# A nanobody against an IS66 transposase domain protein

The surface this nanobody covers is a largely hydrophobic stretch of helices and adjoining loops on the transposase IS66 C-terminal domain-containing protein of the Bacillus cereus group.

The target sequence is: MFSNTPRGARGSAIMYSVVETAKENNLSPYHYLLYLFETLPNIDLNNKEEIDKVLPWSTELPPRCRLPKKVK

The starting nanobody is: QVQLVESGGALVQPGGSLRLSCAASGFTSSFTLDRWYRQAPGKEREWVATILSPLGNAAYEDSVKGRFTISRDDARNTVYLQMNSLKPEDTAVYYCAKLEIDYSSEYVYVSWGQGTQVTVSS

Modelled complex:
């Protein structure tokens, strides 16, 4: 038996969207979410540049968030 | 764009409790960060608490840990700040803020409330 009370069906759909977007930007969803959790508590909401740095399409994401290219 | 309205601020004695509400109207995007800030007279606005949706992770400024709890009621699109063991130094205008990242449309929205006054005085 599985319970998703803390996450719920809506929470699962939202997480799916974040994971898909991370993948589309060649990011590890795991490391990207960790980076968000480490960074967002202290982010300055009046500082657009700081906010932009945490977006999946930012060029300033930590290297650990990025998947290796051309690994087949 | 979301509009935020805070409520629940009041005058209360030291040791008392209050619950602040931040009601959001409008559309909620996929991923949100909800925060409470406070600003005492003559001081810079300071961060108090954060909750990330959908995971529910919360973080707190050191001076409020163990006394304040942030929570979110998704059905009512409302964020709460439960404040217990209130001290005179908690006196401030409390503001809620929301950062929304709409991953599907690649937009970012930041919204602020107007503030609600909390006064802790004997």

Numbering is sequential along each chain and follows no antibody scheme. The target's helices present Ile14, Met15, Val18, Phe37 and Leu40, while its loops supply Pro41, Ile43, Leu45, Leu55, Pro56 and Trp57. Every structure and outcome here is computed, and none is measured. Each round is compared with the working design, the best variant so far.

1. Is E106R an improvement over the starting design? Yes, it is predicted to bind better. In CDR3, the old glutamate and the new arginine both rest against target Trp57, and binder Leu33 gains contact with target Leu45. A positive side chain may suit the electron-rich tryptophan ring better than a negative one. The replacement is kept.

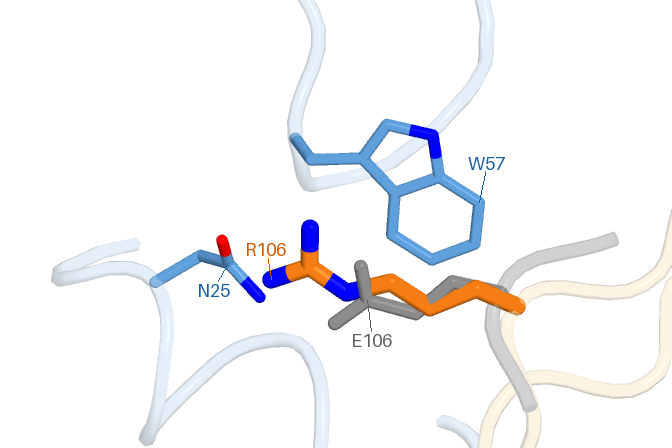
E106R is shown near target Asn25 and Trp57, with the old side chain gray, the new one orange and target residues blue. Dashes in these pictures mark polar contacts in a single prediction; a bond that most other predictions lack is treated as absent in the text.

2. Would S30E+S104N be worth keeping? No, predicted binding declines. Binder Glu30 meets target Ile14 more fully than serine does, but Asn104 gives up serine's faint contact with target Ser17 and Thr21. Contacts elsewhere with target Arg10, Gly11 and Leu45 also lapse, which may outweigh the gain. Neither replacement is kept.

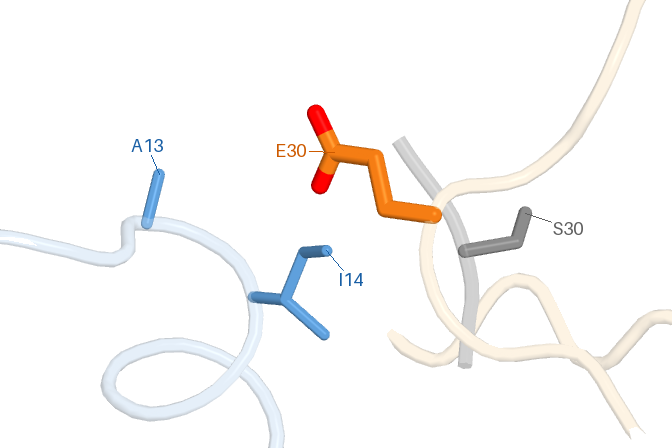
S30E is shown beside target Ala13 and Ile14.

3. Can we order I101N+Y103R without worrying about losing binding? No, binding is expected to drop sharply. In the working design, CDR3's Ile101 leans on target Leu55, while Tyr103 nestles among target Val18, Thr21, Tyr32 and Pro56, hydrogen bonding to Tyr32. The variant cannot be placed reliably, plausibly because polar and charged groups suit this greasy patch poorly. It is set aside.

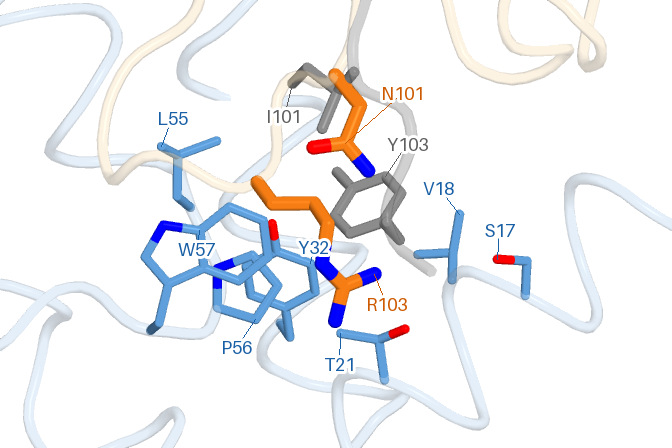
I101N+Y103R is laid onto the earlier design's pose, near target Val18, Tyr32, Leu55 and Pro56.

4. Does Y103R+R106Q impair binding? Yes, severely in the prediction, so the working design stands. The pair removes the binder's ring beside target Val18 and its arginine on target Trp57, and again no trustworthy pose emerges. Arg103, shared with the previous round, is the natural suspect, though it is never tested alone.

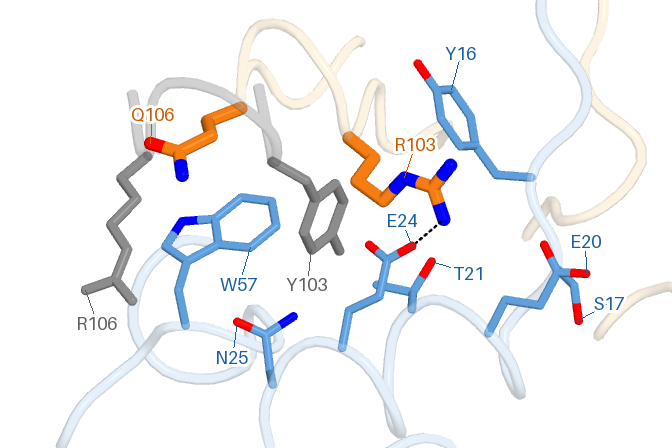
Y103R+R106Q is shown with target residues including Ser17, Thr21, Glu24 and Trp57.

5. Is L52I+Y103F affinity-enhancing, affinity-reducing or neutral? It is computed to be enhancing, and both replacements are carried forward. In CDR2, Ile52 trades leucine's contact with target Leu40 for Phe37 and Pro41. Binder Phe103 holds on to target Val18, Thr21 and Pro56 but loses Tyr32, suggesting that the ring matters more than the hydrogen bond. The pair gains even though target Arg10 loses binder Phe27 and finds the like-charged binder Arg72 nearby.

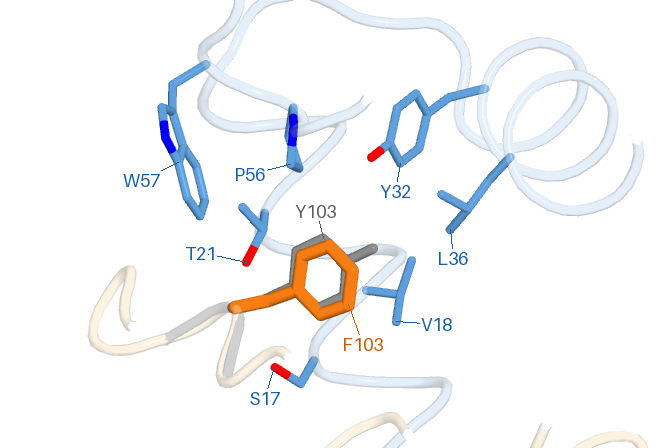
Y103F is shown among target Val18, Thr21, Tyr32 and Pro56.

6. What happens to predicted affinity with F31L+L55V? It rises, and the pair joins the working design. In CDR1, Phe31 reaches target Ile14, Val18, Leu36, Phe37 and Leu40, whereas Leu31 keeps only Phe37. In CDR2, Val55 retains target Phe37 and adds Met15. Binder Ile52 now reaches target Leu40, binder Phe103 meets target Tyr32, and the close approach of the arginines disappears. Smaller side chains may let the whole face settle better, though neither replacement can claim the credit alone.

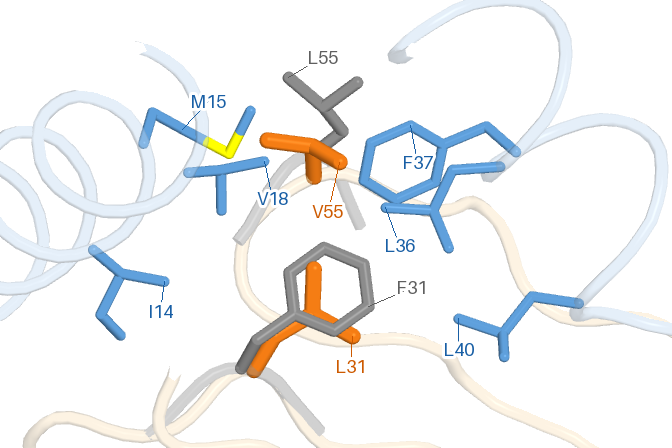
F31L+L55V is shown against target Ile14, Met15, Phe37 and Leu40.

7. Does S30M+Y109A improve on the working design? Yes, modelled binding improves, and both are adopted. Binder Met30 only grazes target Ile14, as serine does, and neither tyrosine nor alanine at binder position 109 makes lasting contact. Binder Phe103 even slips away from target Tyr32. The contacts do not explain this gain.

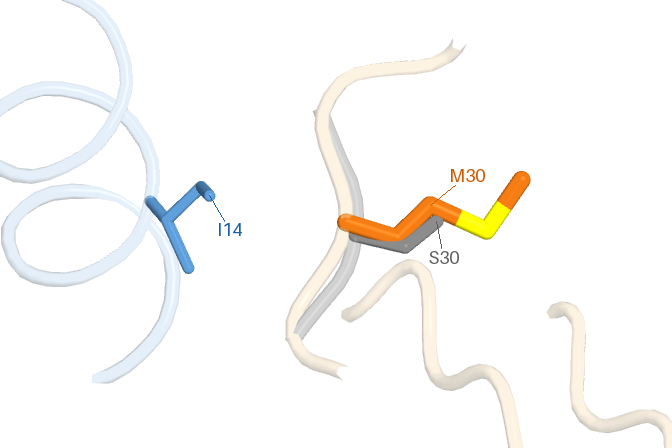
S30M is shown next to target Ile14.

8. If S104L were adopted, would it earn its place? Not especially, since predicted binding barely changes. In CDR3, serine brushes target Thr21, while leucine lies against target Ser17. A small polar partner probably offers leucine little hydrophobic reward, and Ser104 stays.

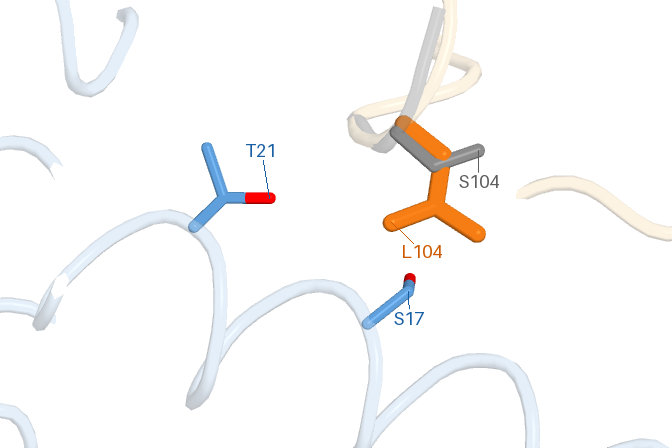
S104L is shown with target Ser17 and Thr21.

9. Can we make L33G without fear for binding? No, predicted binding falls steeply. CDR1's Leu33 bridges target Leu40 and Leu45, and glycine has no side chain to do so. Binder Arg35 and Thr50 gain hydrogen bonds to the target backbone at Leu40 and Pro41, respectively, but these apparently cannot replace the hydrophobic contact. Leu33 stays.

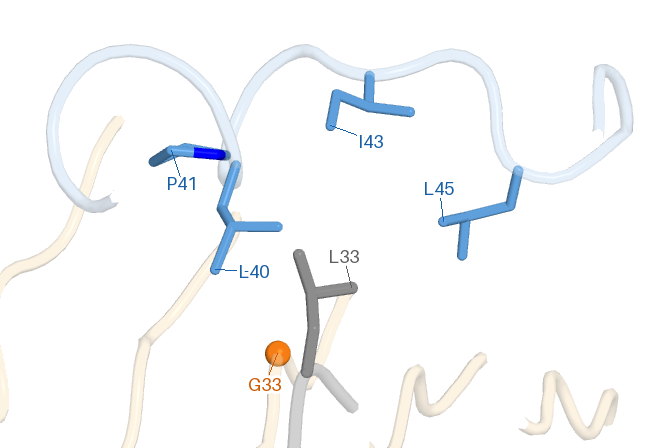
L33G is shown facing target Leu40, Pro41, Ile43 and Leu45.

10. Does L33W+I52T harm binding? Yes, the computed loss is large, and the pair is dropped. Binder Trp33 spreads across target Leu36, Phe37, Leu40 and Pro41 but leaves Leu45. Binder Thr52 keeps target Phe37 while losing Leu40 and Pro41. Tryptophan may be too bulky, threonine too polar, or both.

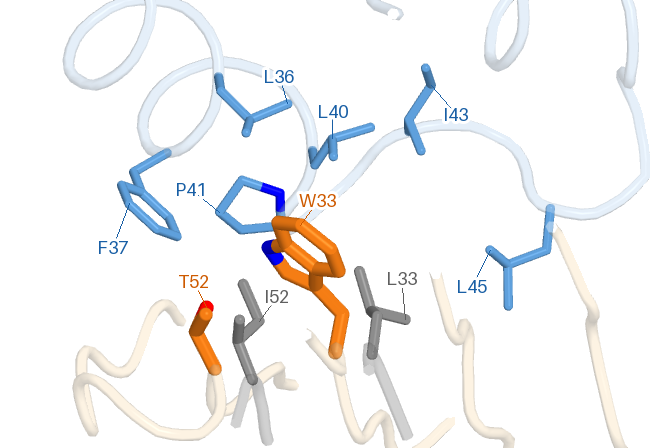
L33W+I52T is shown with target Phe37, Leu40, Pro41 and Leu45.

11. How should we classify the effect of S29R+L33S on affinity? It is predicted to be reducing, so neither is kept. Binder Arg29 touches target Arg10, as serine does, but brings positive charges together. Binder Ser33 scarcely reaches target Leu40 and loses Leu45, echoing glycine. Either change could account for the decline, despite new contacts elsewhere with target Met15, Leu40 and Pro41.

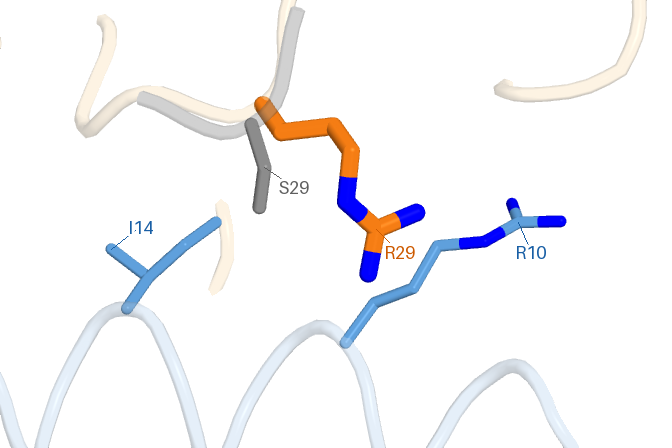
S29R is shown near target Arg10 and Ile14.

12. How does predicted affinity respond to I52W+I101V? It falls a long way, and both isoleucines remain. Binder Trp52 keeps target Phe37 and Leu40 but loses Pro41, and binder Leu31 parts from target Phe37. The shorter Val101 hardly reaches target Leu55. Crowding in CDR2 and a gap in CDR3 are plausible causes, even though binder Phe103 gains target Trp57.

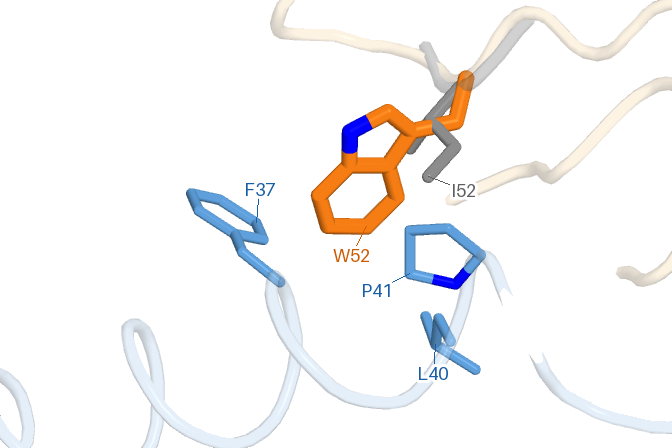
I52W is shown against target Phe37, Leu40 and Pro41.

13. Is L31D a step forward? No, it is predicted to be a large step backward. Binder Leu31 sits against target Phe37, whereas aspartate only skims target Ile14, and the nanobody shifts position. Taking a charged group out of water beside this hydrophobic surface is probably costly. Leu31 is retained.

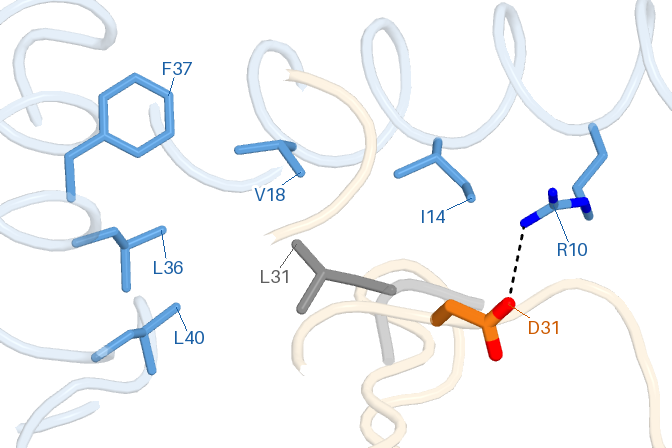
L31D is shown among target Ile14, Val18, Phe37 and Leu40.

14. Would R35Q+F103Y be worth adopting? No, modelled binding weakens. Binder Arg35 hydrogen bonds to the backbone of target Pro41 and Ile43; glutamine keeps the Ile43 bond and the contact with target Leu45 but loses Pro41. Binder Tyr103 bonds to target Tyr32 again, and other hydrogen bonds appear, while binder Leu31 loses target Phe37. Added hydrogen bonds need not repay the cost of shedding water, although the pair leaves the cause unresolved.

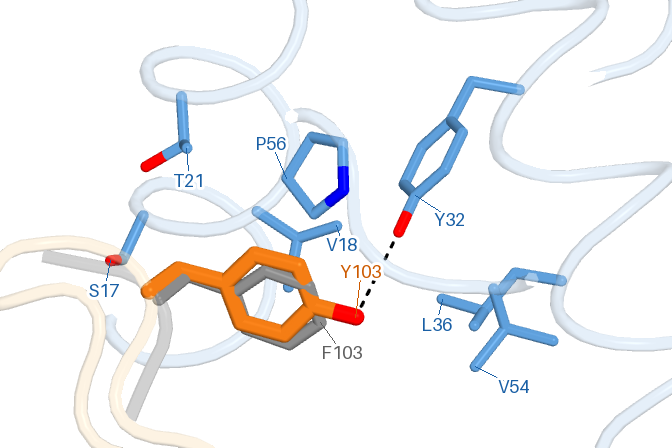
F103Y is shown with target Val18, Thr21, Tyr32 and Pro56.

15. Is A97Y+L99I safe to order as far as binding goes? No, a large drop is expected, and it is set aside. At the base of CDR3, Tyr97 presses on target Leu45, which alanine only grazes, while position 99 moves from target Leu45 to Ile51. Binder Leu33 also loses target Leu45, which framework Tyr37 and Trp112 now touch, and binder Ile52 loses target Leu40. The pair may disturb an already snug fit.

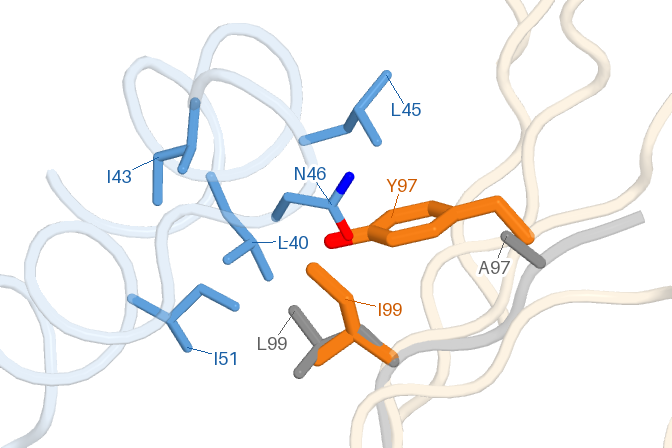
A97Y+L99I is shown around target Leu45, Asn46 and Ile51.

16. Does M30W+L99R impair binding? Yes, the predicted damage is severe, and the working design stands. Tryptophan adds bulk where binder Met30 skims target Ile14, and arginine puts a charge where binder Leu99 meets target Leu45. The charge seems the likelier problem, but the variant has no dependable pose and the replacements are not tested separately.

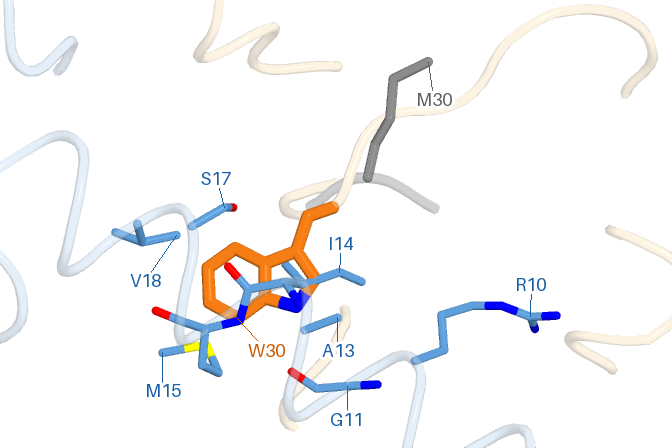
M30W is laid onto the earlier design's pose, near target Arg10, Ile14 and Ser17.

The best design overall comes from round 7. It carries S30M+F31L+L52I+L55V+Y103F+E106R+Y109A, has a confidently modelled interface, and is predicted to bind far better than the start.

Its sequence is: QVQLVESGGALVQPGGSLRLSCAASGFTSMLTLDRWYRQAPGKEREWVATIISPVGNAAYEDSVKGRFTISRDDARNTVYLQMNSLKPEDTAVYYCAKLEIDFSSRYVAVSWGQGTQVTVSS

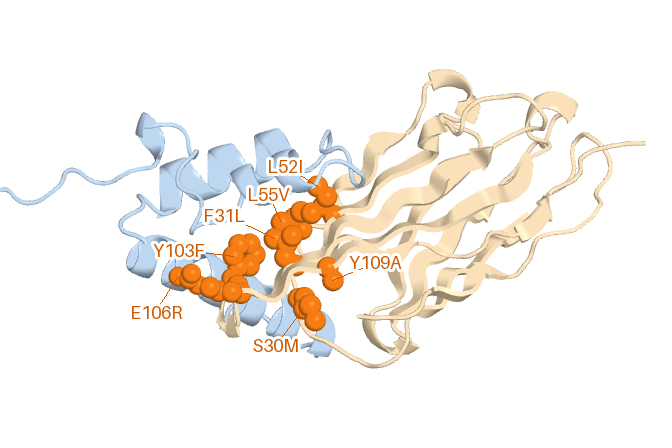
The whole final complex shows the target in pale blue, the binder in pale orange and the side chains that differ from the start as orange spheres.

So what does this target want from a binder? The predictions favor medium-sized aliphatic side chains through the middle of the interface: Leu31, Ile52 and Val55 around target Phe37, Leu33 across target Leu40 and Leu45, Leu99 on target Leu45, and Ile101 and Val108 on target Leu55. The evidence is clearest for Leu31 and Leu33, each replaced alone. Binder Pro54, never varied, covers target Gly11, Ile14 and Met15.

Around this core, the favored design places the Phe103 ring against target Val18, Thr21 and Pro56, Arg106 on target Trp57, and Arg35 along the target's loop backbone. Framework Asp74 adds an untested salt bridge to target Arg7. The predictions argue against charges on the hydrophobic patches and against shrinking binder position 33. Less certainly, because those replacements come in pairs, they also disfavor bulky rings at binder positions 33, 52 and 97 and a positive charge beside target Arg10.